The binder covers a mostly helical patch on an anti-sigma factor antagonist from an Acidobacteriota bacterium, where nonpolar side chains lie among charged ones. It is a 74-residue minibinder that meets this surface with two helices. All structures and binding outcomes here are computed, and none is measured.

Target, possibly one domain of the full protein: MGSQTMPLEITQRETNGIYLLALKGRLVLGQENGGLLAMTDNLLASGATRIVINLEQVNYVDSAGLGALIEIHRKTKAKGGGLKLCNLGPNLRRALEIARLLPIFETCPTETAAVASF

Starting binder: SPPPSSPEEDREFLEQLLRDLKRAFRFLVRMYRKIEREDPGNDVNREIRKILKKSMRELRRDIRRVIRELRRLQ

Predicted complex (target, then binder):
């Protein structure tokens, strides 16, 4: 029987100083406290400044999750790097478009495009 | 684009859209206020607030348009 295992799974990779975080599941309240924000804070503390978040396997984002993405954007930019989002599914992209949130984020179609754009 | 529909279906679609737009607007206000309070990185935070303000203005226009269309369907 499941526990709190609905949460976000995060797989970290690195290429040429760019950190690739592949997210799987739901980016919602609670995840920013124990998962994504903690991981990105650790990366920034270790000197990372360039992060790509792959949203291909994210099926839902609430306002807390969007807030976490905005905070990562602010923190990476403040260190001279940046945050790129990639592989937005059509439902998530449509939701961000309706809410007028896309202009906040730098989005790319693929991980390869996001890495290349740094 | 809206689906082809009866006036009742158009009204239900617009009412749901209005709820979604208002929810998004409240989120943008909360984020704007949060970033305003946490202003240690002036240039970055200023750029994000500028984008949020533009998005809030556009959402207010979207909300007004949906309200006008709802009135037309009454």
């Amino acid at each position: 029987m499941g526990s709190q295992t609905m949460p976000l799974e995060i797989t970290q990779r690195e290429t040429n100083g760019i950190y690739l975080l592949a997210l799987k599941g739901r980016l919602v309240l609670g995840q920013e406290n124990g998962g994504l924000l903690a991981m990105t804070d650790n990366l920034l503390a270790s000197g990372a400044t360039r992060i790509v978040i792959n949203l291909e396997q994210v099926n839902y984002v609430d306002s807390a999750g969007l807030g976490a993405l905005i905070e990562i954007h602010r923190k990476t930019k403040a260190k001279g790097g940046g945050l790129k989002l990639c592989n937005l599914g059509p439902n998530l992209r449509r939701a961000l478009e309706i809410a007028r949130l896309l202009p906040i984020f730098e989005t790319c179609p693929t991980e390869t495009a996001a890495v290349a754009s740094f | 684009s809206p689906p082809p529909s009866s006036p009742e279906e158009d009204r239900e679609f617009l009412e749901q859209l209005l709820r979604d737009l208002k929810r998004a607007f409240r989120f943008l206000v909360r984020m704007y206020r949060k970033i305003e309070r946490e202003d240690p990185g002036n240039d970055v935070n200023r750029e994000i607030r500028k984008i949020l303000k533009k998005s809030m203005r556009e959402l207010r226009r979207d909300i007004r348009r949906v309200i006008r269309e709802l009135r037309r369907l009454q």

Each trial makes a swap in the template, meaning the best design so far, and is judged against it.

## Trial 1: N45->I

N45, on the binder's second helix, hydrogen-bonds to target R74. Relative to the template, N45->I is predicted to strongly disfavor complex formation. The variant has no reliable pose from which to read contacts. A branched, nonpolar side chain probably fits poorly beside the charged arginine.

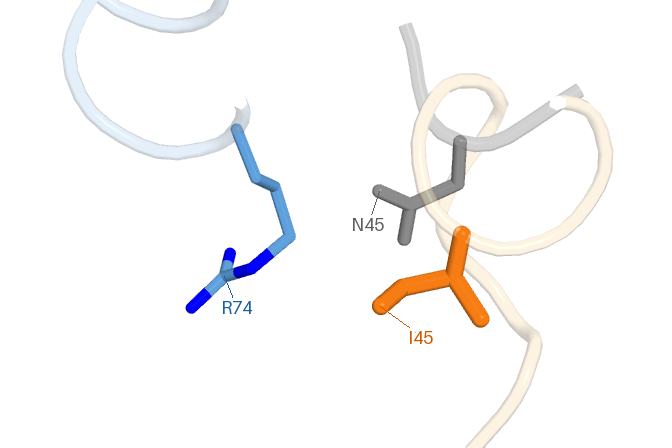
N45->I beside target R74, with the old side chain in gray, the new one in orange and the target in blue. Only one of the repeated predictions is pictured each time, with dashes for its possible hydrogen bonds; the text follows the consensus of the predictions, so the two can differ.

## Trial 2: S55->L

S55, also on the second helix, rests against target R100 and hydrogen-bonds to its backbone. Applied to the template, S55->L heavily disfavors predicted binding. The complex cannot be modelled with confidence. Leucine cannot make the serine's hydrogen bond and may be too large to sit so near the target's loop.

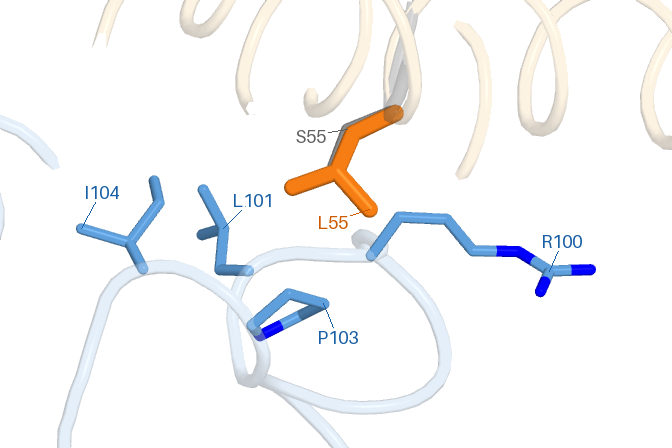
S55->L laid onto the earlier design's pose, with target R100, L101, P103 and I104.

## Trial 3: N45->W

The binder is altered by N45->W, replacing the asparagine that hydrogen-bonds to target R74. Its predicted grip is thereby greatly loosened, and no dependable pose emerges. Tryptophan can stack on arginine in other settings, but here there is probably too little room for its rings.

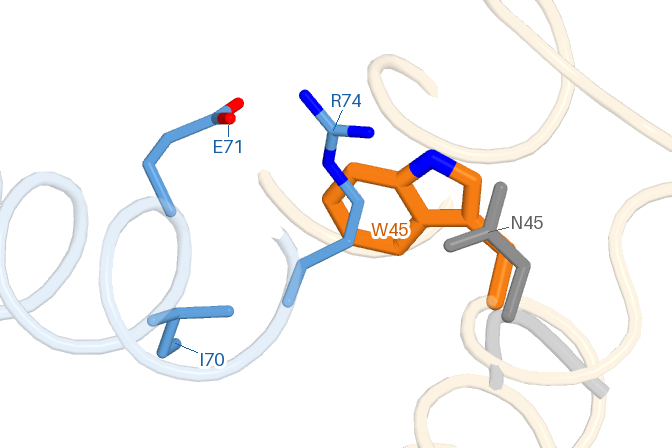
N45->W with target I70, E71 and R74.

## Trial 4: M31->Q

M31, on the binder's first helix, lies against target G67 and I70. Relative to the template, M31->Q is predicted to favor complex formation, and the variant becomes the new template.

Q31 keeps the contact with I70 and gives up G67, which does not itself explain a gain. Glutamine is about as long as methionine, so it may preserve the useful packing while its polar tip better suits a spot near the target's charged residues.

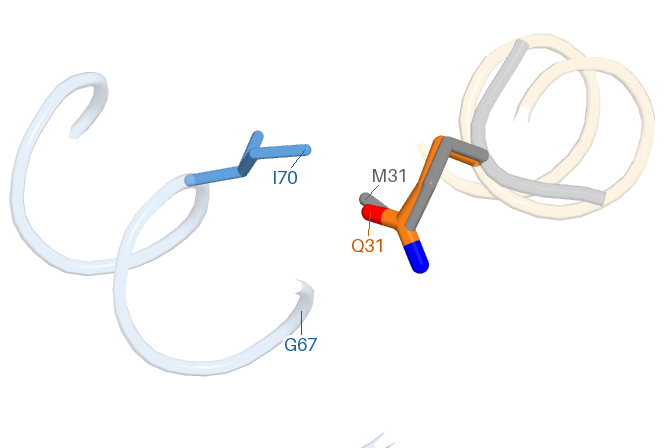
M31->Q with target G67 and I70.

## Trial 5: E12->V

E12, early in the binder's first helix, makes no lasting contact with the target. E12->V is predicted to be binding-neutral and is not kept. Valine makes no steady contact either, so the lost charge probably lies too far away to matter.

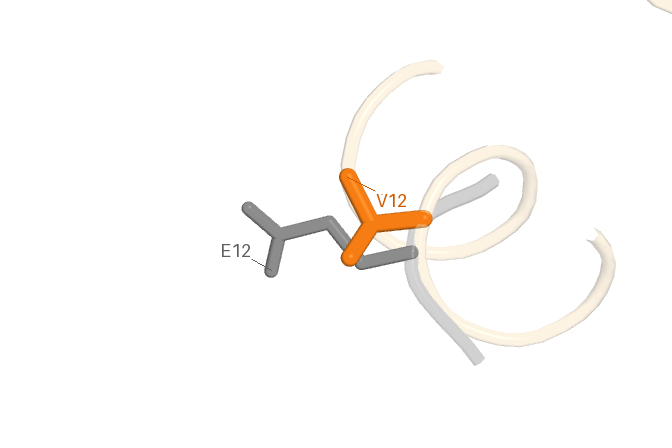
E12->V, with no target residue near enough to draw.

## Trial 6: F27->Q

F27, on the binder's first helix, nestles against target S63, L66, G67, I70 and L101. The binder is altered by F27->Q, and its modelled grip becomes much looser.

Q27 reaches only S63 and L66. Binder R30 gains a hydrogen bond to S63 and Q31 meets G67, while binder I51 leaves target P103. The new contacts apparently cannot replace a flat, nonpolar ring covering a largely hydrophobic patch.

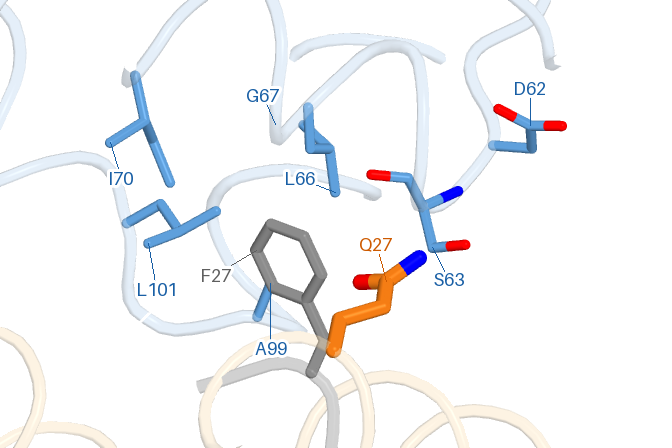
F27->Q with nearby target residues, including S63, L66, G67, I70 and L101.

## Trial 7: S55->Q

Binder S55 lies on target R100 and hydrogen-bonds to its backbone. Relative to the template, S55->Q is expected to disfavor complex formation.

Q55 still touches R100 but lacks the backbone bond. Binder E58 loses both its packing and its salt bridge with R100, and binder I51 loses target P103, although binder A24 picks up target I98. Polarity alone seems insufficient: the side chain probably also has to be short for the helix to settle against the loop.

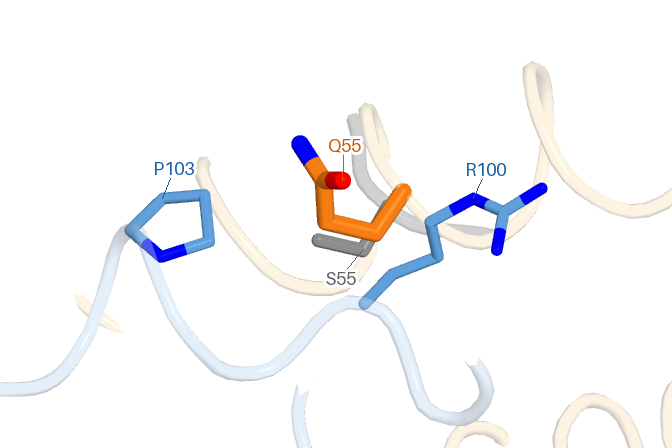
S55->Q with target R100 and P103.

## Trial 8: N45->F

N45->F puts an aromatic ring in place of the binder's hydrogen-bond partner for target R74. Applied to the template, it sharply disfavors predicted binding.

F45 lies against target R74 and A78 without the hydrogen bond, and binder E38 is no longer close to the like charge of target E71. Neither the added packing nor that relief rescues the variant, suggesting again that nonpolar bulk is unwelcome here.

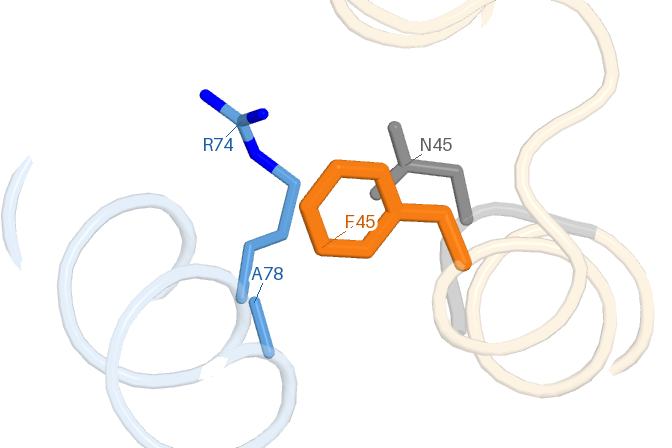
N45->F with target R74 and A78.

## Trial 9: L59->V

L59, on the binder's second helix, leans on target R100. The binder is altered by L59->V, and its predicted grip tightens. This swap joins M31->Q in the template.

V59 touches target A99 as well as R100. On the binder's first helix, D20, L21 and A24 all come to rest on target I98, while binder I51 loses target P103. The shorter side chain likely lets both helices settle closer around I98 and A99, so a smaller residue yields broader contact.

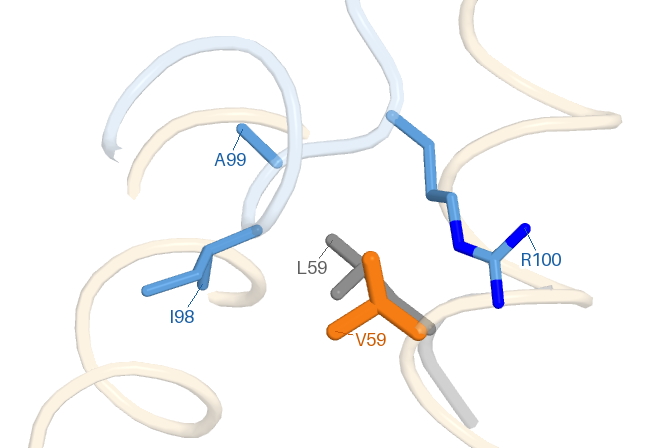
L59->V with target I98, A99 and R100.

## Trial 10: N45->Q

In the current template, binder N45 both packs against target R74 and hydrogen-bonds to it. Relative to that template, N45->Q is predicted to disfavor complex formation.

Q45 retains the packing but not the bond. It carries the same amide one carbon farther out, so the extra length is the likely problem. The predicted penalty is milder than with the nonpolar replacements.

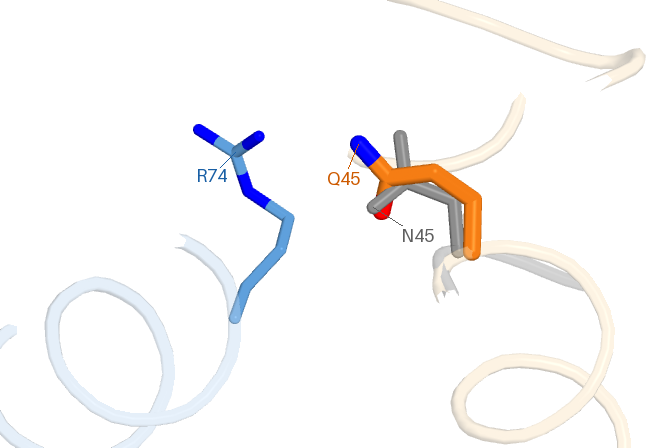
N45->Q with target R74.

## Trial 11: N45->S

N45->S shortens the binder side chain that lies on target R74 and hydrogen-bonds to it. The swap is computed to be roughly binding-neutral, and the template keeps N45.

S45 only grazes R74, but binder D39 forms a salt bridge with that arginine, and binder E38 is no longer near target E71. The asparagine's hydrogen bond thus appears replaceable. A small polar residue may work because it leaves R74 room to find other partners.

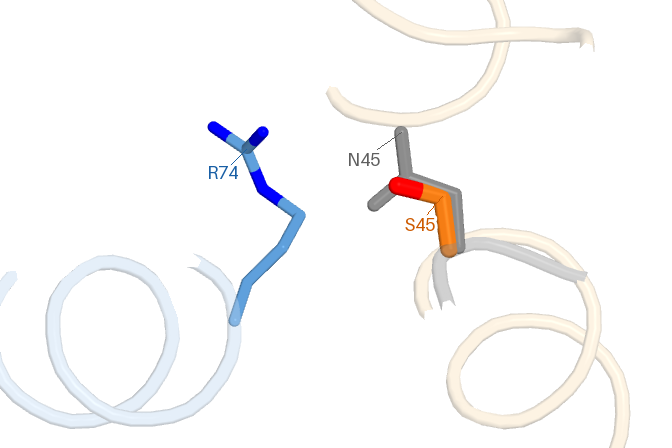
N45->S with target R74.

## Trial 12: E12->V

Binder E12 still has no steady contact with the target. The binder is again altered by E12->V, now with V59 present, and its predicted grip stays as it was. V12 also remains clear of the target, consistent with a position outside the interface, and the swap is not kept.

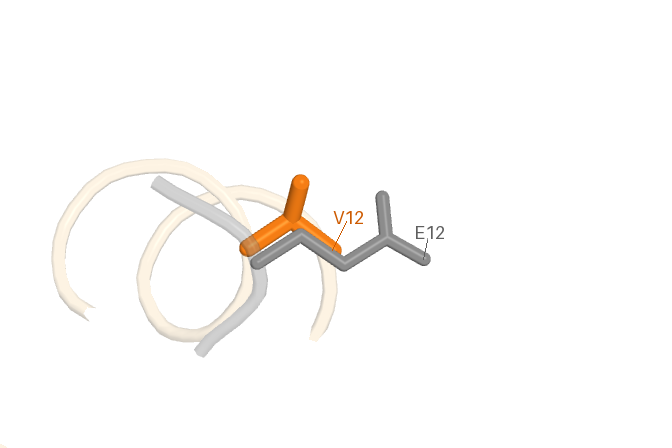
E12->V, with no target residue within drawing range.

## Trial 13: E36->G

E36, near the end of the binder's first helix, has no regular partner on the target. Relative to the template, E36->G seems to leave predicted complex formation unaffected and is not adopted.

G36 gains no contact, and the salt bridge between binder K34 and target E71 disappears. Glycine may loosen the end of the helix, and that bridge appears to contribute little.

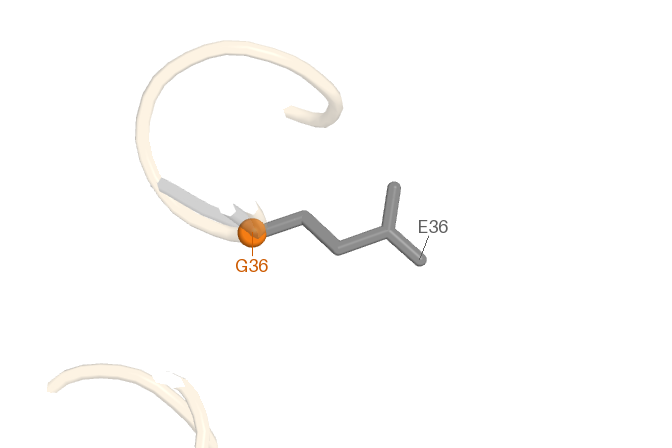
E36->G, with no target residue close enough to show.

## Trial 14: I35->A

I35, on the binder's first helix, sits against target R74. Applied to the template, I35->A is predicted to be about binding-neutral, so I35 stays. A35 has no lasting contact with the target. The lost packing is probably minor because binder E38, V44, N45 and I48 also surround R74 in the template.

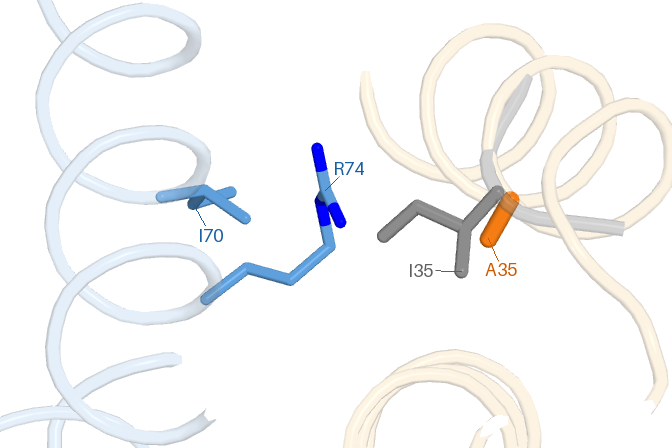
I35->A with target I70 and R74.

## Trial 15: F27->Q

Binder F27 still covers target S63, L66, G67, I70 and L101. The binder is altered by F27->Q, this time alongside V59, and its predicted grip is greatly loosened.

Again Q27 holds only S63 and L66, with binder Q31 reaching G67. Binder E38 also leaves the vicinity of target E71. The added contact around target I98 apparently does not make the ring dispensable.

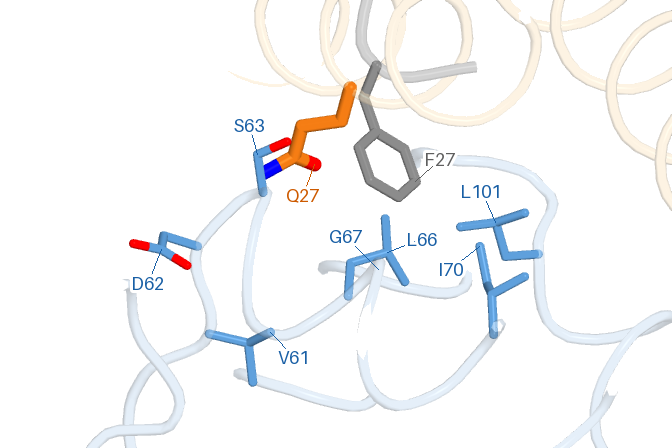
F27->Q with surrounding target residues, including S63, L66, G67, I70 and L101.

## Trial 16: L52->F

L52, on the binder's second helix, contacts target I104. Relative to the template, L52->F is predicted to leave complex formation about the same and is not carried forward.

F52 extends to target I70 and L101 while keeping I104, and binder E38 is no longer close to target E71. There seems to be room for a larger hydrophobic residue, but the contacts do not explain why it brings no gain.

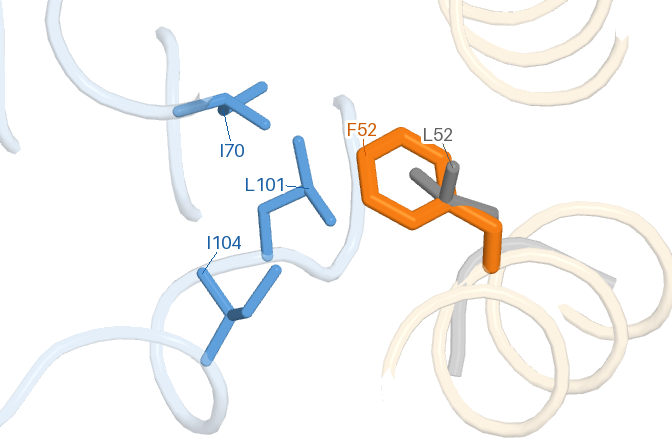
L52->F with target I70, L101 and I104.

## Trial 17: F27->Y

F27->Y adds a hydroxyl to the binder ring that rests on target S63, L66, G67, I70 and L101. Applied to the template, it strongly disfavors predicted binding.

Y27 keeps S63 and L101 and hydrogen-bonds to the backbone of G67, but no longer packs on L66, G67 or I70. Accommodating the hydroxyl probably displaces the ring. As with glutamine, a polar group appears to cost hydrophobic packing here.

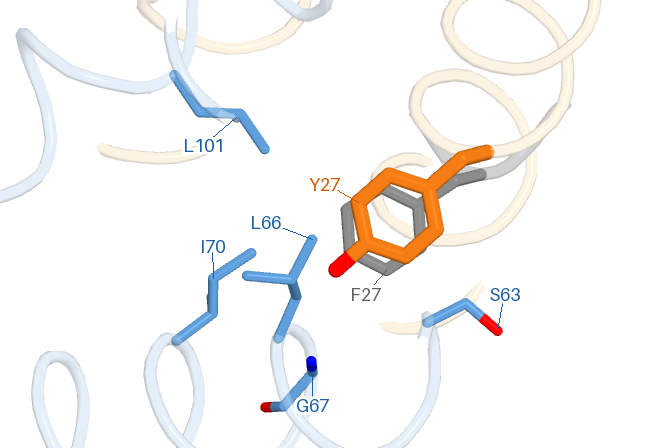
F27->Y with target S63, L66, G67, I70 and L101.

## Trial 18: K34->F

K34, on the binder's first helix, forms a salt bridge with target E71. The binder is altered by K34->F, and its modelled grip is essentially unchanged, so K34 remains. F34 lies against E71 instead. Either this packing substitutes for the charge pair or, as E36->G suggests, the pair matters little.

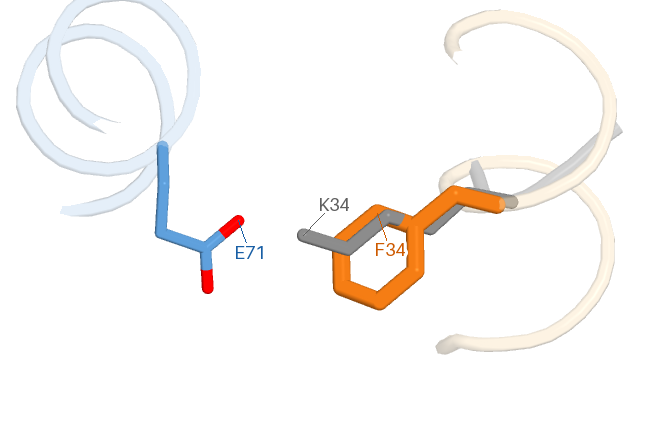
K34->F with target E71.

## The best design

The best design carries M31->Q+L59->V. It is predicted to bind far better than the starting binder, and its interface is modelled with confidence.

Final binder: SPPPSSPEEDREFLEQLLRDLKRAFRFLVRQYRKIEREDPGNDVNREIRKILKKSMREVRRDIRRVIRELRRLQ

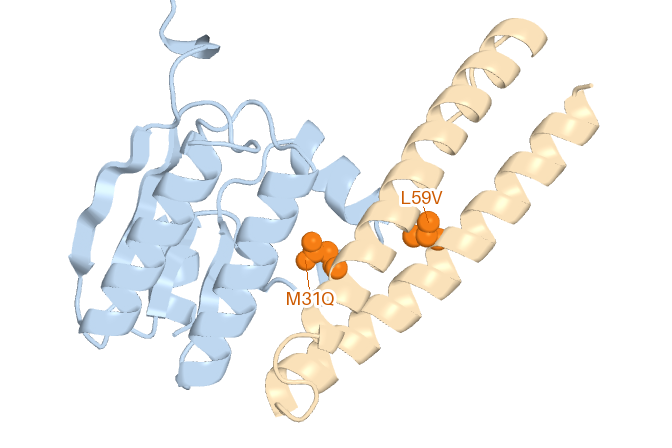
The whole final complex, with the target in pale blue, the binder in pale orange and the side chains that differ from the start as orange spheres.

## What this target wants

The predictions favor phenylalanine at binder position 27, covering target S63, L66, G67, I70 and L101, with glutamine at 31 beside I70. At target R100 they favor a short polar residue at binder 55, where serine bonds to the backbone and E58 and D62 pair with the arginine's charge. Valine is preferred to leucine at binder 59, probably because it lets the first helix reach target I98. Beside target R74, binder 45 does best small and polar, as asparagine or serine.

Binder positions 12, 34, 35, 36 and 52 tolerate the swaps tried, with no predicted gain. The predictions argue against polar groups at 27 and against longer or bulkier side chains at 45 and 55, even when these bring a new contact.